Mutating a nanobody against a mannose-6-phosphate isomerase domain protein

The target is a mannose-6-phosphate isomerase type II C-terminal domain-containing protein from a Gammaproteobacteria bacterium.

Target sequence: MLSLSFISLAYHGELILETRVKRPWGYYRVIHTIGKTIKVKELVIEPGKSLSNQRHFKRSEMWYVVKGKCMVNDDILSPLTESYNIPAKTWHRGYNPFNESCHIIEVQHGIECIEEDIEVNNN

Starting nanobody, numbered sequentially along the chain: QVQLVESGGGLVRTGGSLRLSCAASGSNFKILVNKWYRQAPGLQREWIATIVSRGVTEYASSVEGRFTGSRENEETVYLYLNNLEPEDTAVYYCEVARRYDFRSYWGQGTQVTVSS

Here is the predicted structure of the unmutated complex.
């Protein structure tokens, strides 16, 4: 068991550490929000994993790959590509067929950026 | 349901070439991503190539420059093996991700033997 000073350092370290929301494909974390109209997330898609096929009605998304590579539908994203825009109401699925984790900065923007604004296509 | 059939293996001399093929059968099967692996006797299975639907490819360093993957259509992919060496002797496996559901499917393997 850590001493009182060690417990204080460990506790402060954990408070500084990122908060991850684990998913079957990897994880995400919310980096920043501005009101209800902008939300910035990091997505990490592990090798061989995919997100659900989904769309949103009150927001658009911009994806920028900062490490690794992935696909959105049929398009390849990497740190060398431009940001990828996903307009509202557009079906999209992220997929990492590559051997390294893919790290994505996702900027959500629109009327309202809420997690409940989602339709999933299970086909 | 869905079957993958690898073919094109065989016996070749050092410096020779082979074309491996991998064909999916079954209705509504379209290949999103193709990967190739190989397993030499007594060794673990090794990834050697990834071929995506947009022509982006990755290769293991041991085969880069000698092996080339390509796609004939949405159901058939190829791996061209050039300048073969005895160390390339292995069973070669095709793996594909199906476009509709992103599930992985594997073939049973095809033997490549390179004689000195």
């Amino acid at each position: 068991m850590l001493s009182l000073s060690f417990i204080s350092l460990a506790y402060h370290g954990e408070l500084i550490l990122e908060t991850r929301v684990k998913r079957p494909w990897g994880y995400y974390r919310v980096i920043h929000t501005i009101g209800k109209t902008i939300k910035v997330k990091e997505l990490v898609i592990e090798p061989g994993k995919s997100l659900s096929n989904q769309r949103h009605f009150k927001r658009s998304e911009m994806w920028y790959v900062v490490k690794g590579k992935c696909m959105v539908n049929d398009d390849i994203l990497s740190p060398l590509t431009e940001s990828y825009n996903i307009p509202a109401k557009t079906w999209h699925r992220g997929y990492n067929p590559f051997n390294e984790s893919c790290h994505i900065i996702e900027v959500q923007h629109g009327i309202e950026c809420i997690e409940e604004d989602i339709e999933v296509n299970n086909n | 349901q869905v079957q993958l059939v690898e073919s094109g293996g065989g016996l070749v001399r050092t410096g020779g070439s082979l074309r491996l093929s991998c064909a999916a059968s079954g209705s509504n099967f379209k290949i999103l991503v193709n990967k190739w692996y190989r397993q030499a006797p007594g060794l673990q299975r090794e990834w050697i190539a990834t071929i995506v639907s947009r022509g982006v490819t990755e290769y293991a360093s041991s085969v880069e420059g000698r092996f080339t993957g390509s796609r004939e259509n949405e159901e058939t992919v190829y791996l061209y093996l050039n300048n073969l060496e005895p160390e390339d002797t292995a069973v070669y496996y095709c793996e594909v991700a199906r476009r509709y559901d992103f599930r992985s499917y594997w073939g049973q393997g095809t033997q490549v033997t390179v004689s000195s």

All structures and binding changes here are computed predictions, not measurements.

The first mutant is K35I, in CDR1, and its predicted binding is far worse than that of the starting design. The nanobody's K35 lies against target P97 and hydrogen bonds to its backbone. Isoleucine cannot make that bond, and the mutant has no reliably placed complex, which suggests the lysine is an anchor. The starting design remains the current lead.

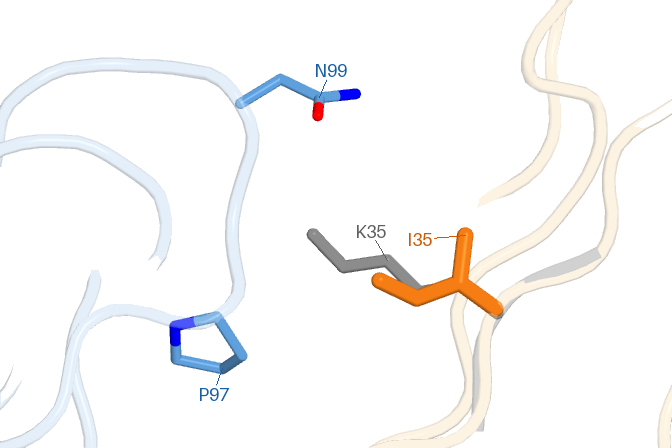
K35I laid onto the earlier design's pose near target P97 and N99, with the old side chain gray, the new one orange and target residues blue. The close-ups each come from a single predicted structure, whose polar contacts are dashed; the text goes by what most predictions agree on, which may be fewer bonds.

Next is V52I in CDR2, and the computed verdict is neutral for binding. Valine touches target I76 and F98. The larger isoleucine keeps F98 and reaches M71 and P97, but gives up I76, while the nanobody's V56 loses contact with F98. This looks like an even trade of hydrophobic contacts, and the current lead stands.

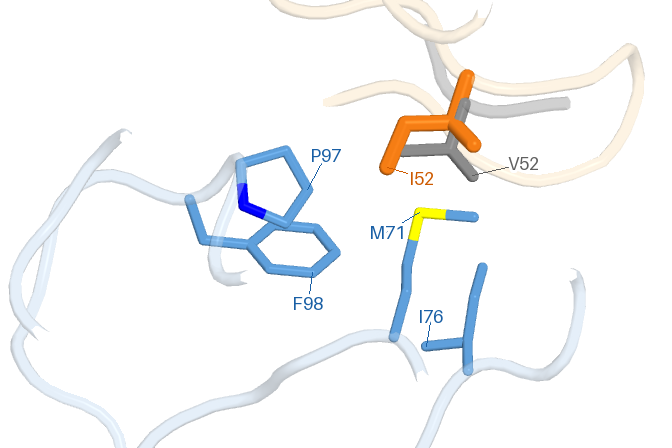
V52I with target M71, I76, P97 and F98.

The mutant combining V56A in CDR2 with A97V in CDR3 is predicted to outperform the current lead. Position 56 goes from resting against target I76 and F98 to just grazing I76, and position 97, despite growing, touches target Y95 more lightly than before. These thinner contacts don't explain the gain, and neither mutation can be credited alone. Both are carried forward.

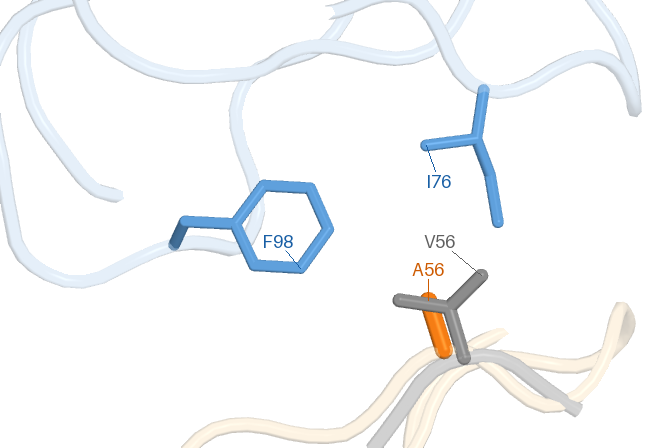
V56A with target I76 and F98.

If E58Q is applied to CDR2, binding is expected to stay flat. The nanobody's E58 began with a salt bridge to target K69, but in the current lead it instead touches F98 and hydrogen bonds to the N99 backbone. Glutamine keeps both and adds some packing against N99. The two side chains have similar length, so reach and hydrogen bonding seem to matter more here than charge. E58 stays.

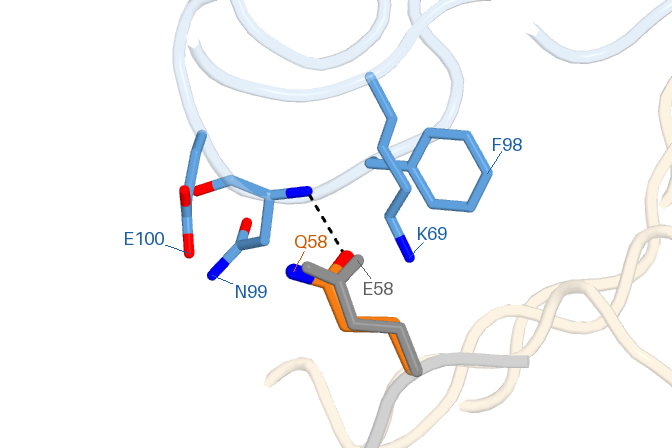
E58Q with target K69, F98, N99 and E100.

The model suggests that L32N, in CDR1, leaves affinity lower than before. Leucine sits against the ring of target Y95, and asparagine replaces that packing with a hydrogen bond to the same residue. A polar group has to shed water to bind, and the new bond probably doesn't repay both that cost and the lost hydrophobic contact. The mutation is dropped.

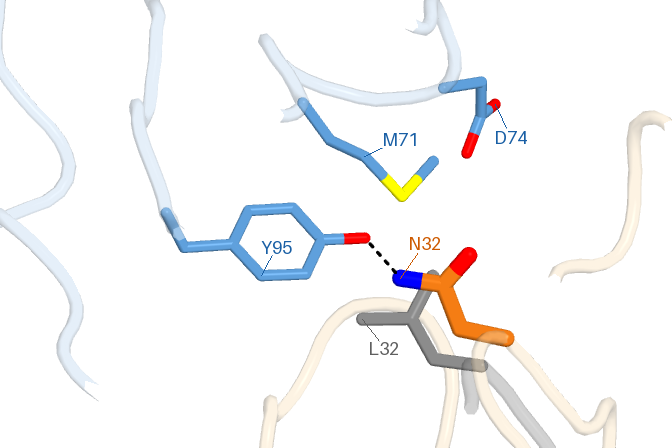
L32N with target M71, D74 and Y95.

With F102Y in CDR3, the nanobody is a stronger predicted hit than the current lead. Both rings lie against target R93 and Y95, and the nanobody's V97 now settles onto Y95 too. No hydrogen bond appears for the added hydroxyl, so it may help by adjusting how the loop sits, or by suiting the polar surroundings of an arginine. This mutant becomes the current lead.

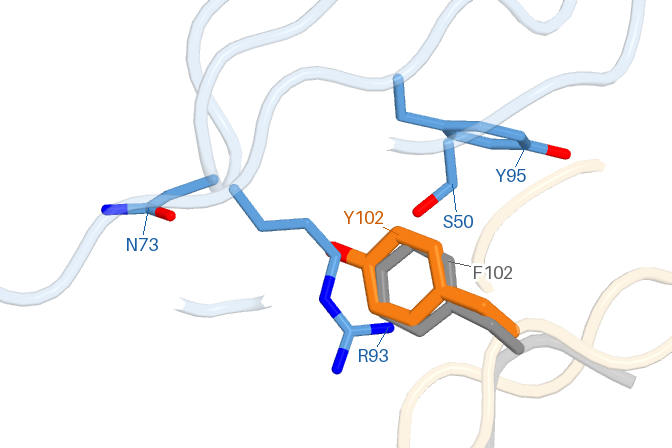
F102Y with target S50, N73, R93 and Y95.

Predicted binding after S53L in CDR2 and D101P in CDR3 is far worse than that of the current lead. Serine had no consistent partner and leucine only skims target D74, while proline loses the aspartate's faint contact with target R93. The nanobody's Y102 picks up target S50, and its V97 comes off Y95. Proline may distort CDR3, or leucine may sit poorly beside an acidic residue, but the effects can't be separated. Neither is kept.

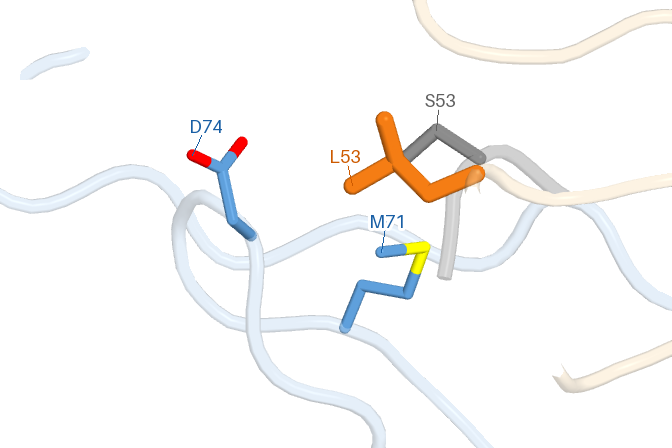
S53L with target M71 and D74.

For V52A, the computed verdict is stabilizing for binding. In the current lead, V52 touches target M71, I76, P97 and F98, and alanine retains only F98. The gains come elsewhere: the nanobody's V33 reaches M71, and its S53 now lies against target D74 and hydrogen bonds to that residue's backbone. A smaller side chain plausibly lets the neighbors move in, which would also fit isoleucine bringing no benefit. V52A joins the current lead.

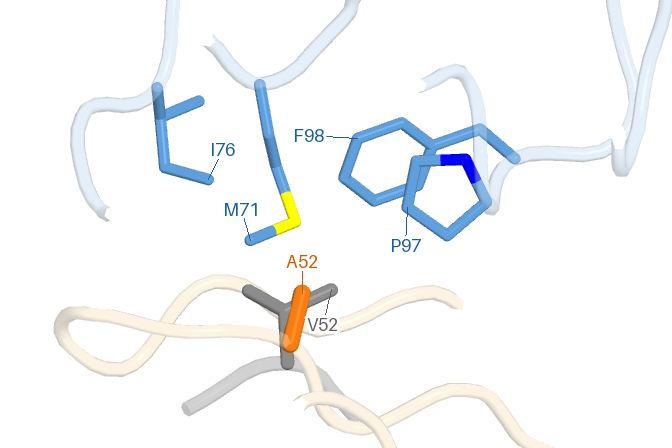
V52A with target M71, I76, P97 and F98.

The Y100A mutant, in CDR3, parallels the current lead in predicted binding. Tyrosine only brushes target N123 at the end of the chain, and alanine is just as marginal near N122 and N123. The ring apparently contributes little to the interface. The current lead is unchanged.

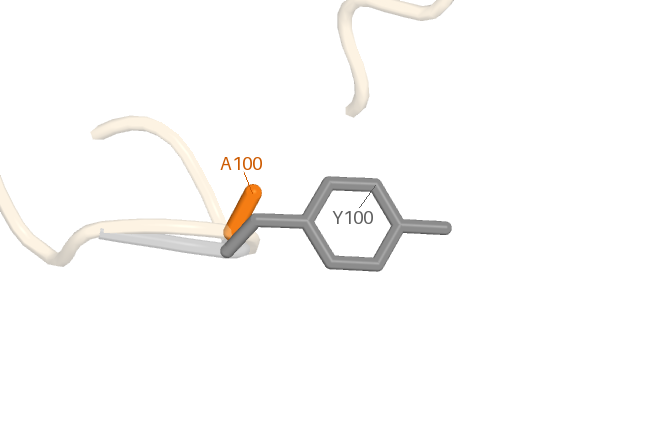
Y100A, with no target residue close enough to be drawn.

If V97L and Y102F are applied together in CDR3, binding is expected to hold about level. Leucine loses valine's contact with target Y95, while phenylalanine keeps R93 and Y95 and adds S50. The other loops rearrange as well: the nanobody's L32 and V33 leave target M71, its A52 swaps F98 for M71, and its S53 gains a hydrogen bond to D74. The gains may offset the losses, and the pair is not adopted.

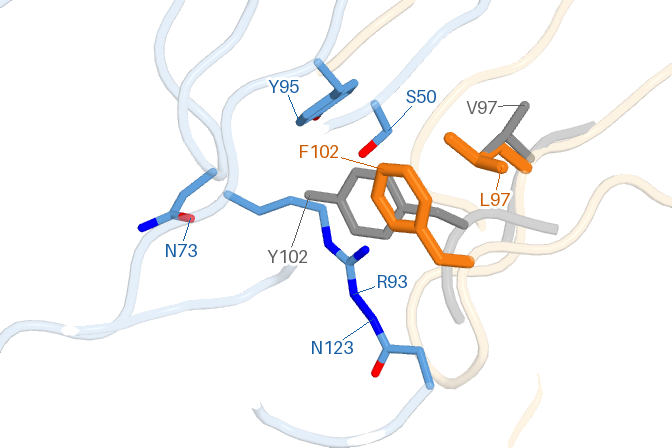
Y102F and V97L with target S50, N73, R93, Y95 and N123.

The model suggests that L32I in CDR1 plus R99K in CDR3 leaves affinity where it was. In the current lead, L32 spans target M71 and Y95, whereas isoleucine touches only M71. Lysine preserves the arginine's salt bridge to target D74. Each swap conserves the side chain's basic character, hydrophobic or positive, which probably explains why the pair is tolerated. L32 and R99 stay.

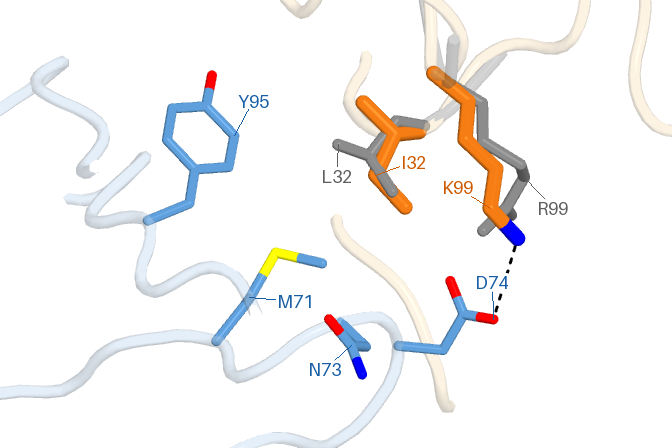
L32I and R99K with target M71, N73, D74 and Y95.

With E58D in CDR2 and Y102F in CDR3, the nanobody is a far weaker predicted hit than the current lead. Aspartate still touches target F98 but loses both the packing against N99 and the hydrogen bond to its backbone. Phenylalanine again adds target S50, and the nanobody's T50 gains a hydrogen bond to the target P97 backbone. Aspartate has glutamate's charge but is one carbon shorter, so lost reach is a likely contributor, though Y102F may share the blame. Both are discarded.

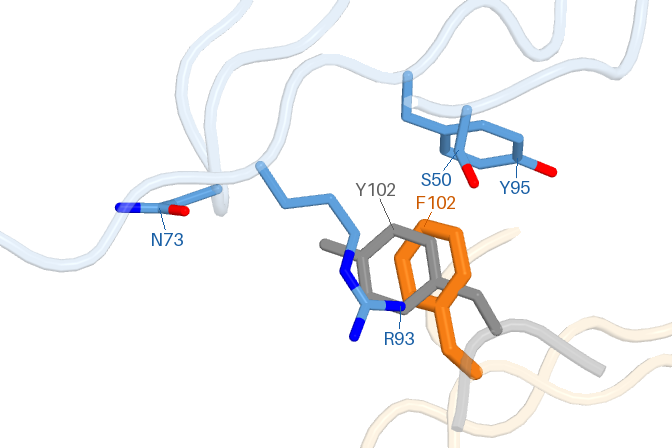
Y102F with target S50, N73, R93 and Y95.

Predicted binding after V97L alone is far worse than that of the current lead. Leucine again fails to hold target Y95, the nanobody's L32 and V33 lose M71, and its S53 stops packing against D74. The longer side chain seems to unsettle the surrounding loops. Since the same mutation was tolerated alongside Y102F, its cost appears to depend on what occupies position 102. V97 stays.

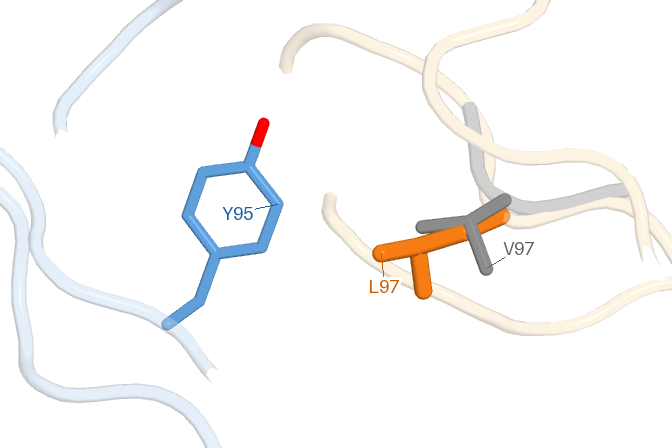
V97L with target Y95.

For R54H with E58G, both in CDR2, the computed verdict is strongly destabilizing for binding. In the current lead, R54 lies against target D74, hydrogen bonds to its backbone and forms a salt bridge with D75, while E58 holds F98 and N99. Histidine is shorter and mostly uncharged, and glycine has no side chain. The mutant can't be placed on the target with confidence, so I can't say which loss matters more. Neither mutation is kept.

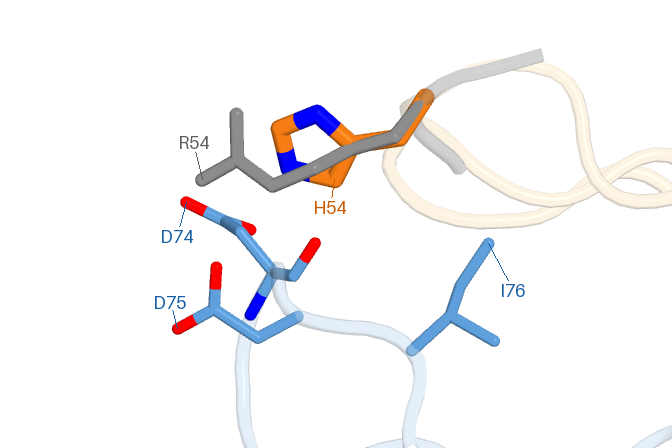
R54H with target D74, D75 and I76.

The mutant carrying S53K and E58S in CDR2 is predicted to underperform the current lead. Lysine keeps the hydrogen bond to the target D74 backbone but shifts its packing from D74 to I76. Serine at 58 loses target N99 and hardly reaches F98. The nanobody's R54 also lets go of D74, and its V33 of M71. Crowding by lysine and the short reach of serine are both plausible causes, and the current lead stands.

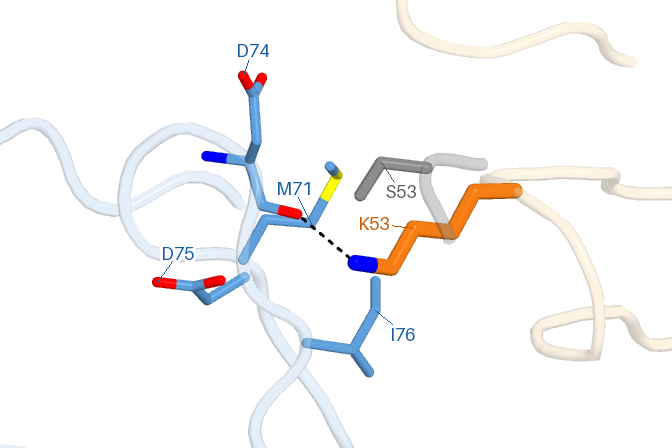
S53K with target M71, D74, D75 and I76.

If Y102F is applied on its own, binding is expected to go down. Phenylalanine keeps target R93 and Y95 and adds S50, so the contacts don't explain the decline. The result does agree with the earlier gain from F102Y: tyrosine is preferred whenever it is the only difference, in both cases with valine at nanobody position 97. Y102 stays.

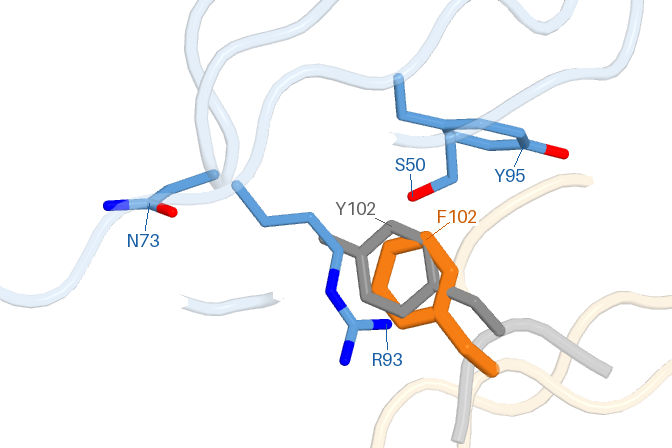
Y102F with target S50, N73, R93 and Y95.

The model suggests that Y100W leaves affinity essentially unchanged. Tryptophan, like tyrosine, makes only glancing contact with target N123. With alanine also neutral, this position seems too peripheral for size to matter, and the mutation is not kept.

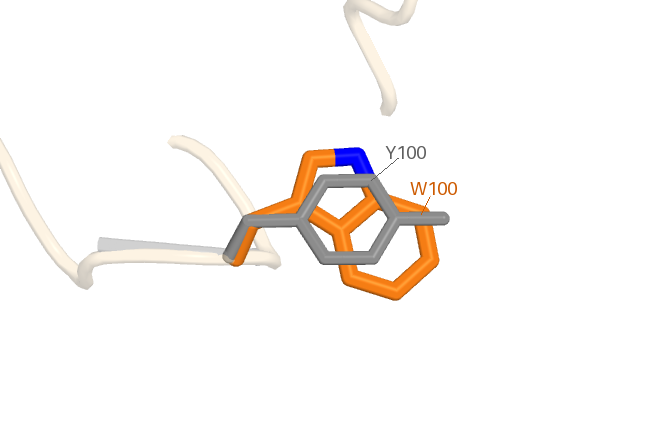
Y100W, with no target residue close enough to be drawn.

The best design overall is the current lead, carrying V52A, V56A, A97V and F102Y. Its predicted binding is far better than that of the starting nanobody, and its interface is modelled with confidence.

Final sequence: QVQLVESGGGLVRTGGSLRLSCAASGSNFKILVNKWYRQAPGLQREWIATIASRGATEYASSVEGRFTGSRENEETVYLYLNNLEPEDTAVYYCEVVRRYDYRSYWGQGTQVTVSS

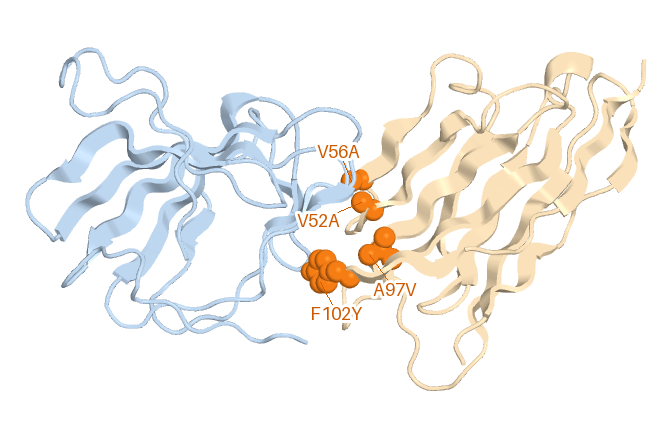
The whole final complex, with the target pale blue, the nanobody pale orange and the side chains that differ from the start as orange spheres.

For this target, the predictions favor hydrophobic cover over M71, Y95 and P97, supplied by nanobody L32, V33 and V97, with tyrosine at 102 lying against target R93 and Y95. They favor a small alanine at nanobody position 52 beside target F98. Alanine at 56, beside target I76, also fits, though it was only tested together with A97V.

Around that patch, the predictions favor polar side chains that reach the target's backbone: nanobody K35 to P97, S53 to D74, and a glutamate or glutamine at 58 to N99, which framework W47 also touches. The target's acidic D74 and D75 are met by positive charge, from arginine or lysine at nanobody position 99 and arginine at 54. Position 100 appears to be flexible in what it accepts.

On the nanobody, the predictions argue against isoleucine at 35, asparagine at 32, and either V97L or Y102F alone. Shortening 58, enlarging 53, replacing R54 and putting proline at 101 also look risky, although each was seen only in a double mutant.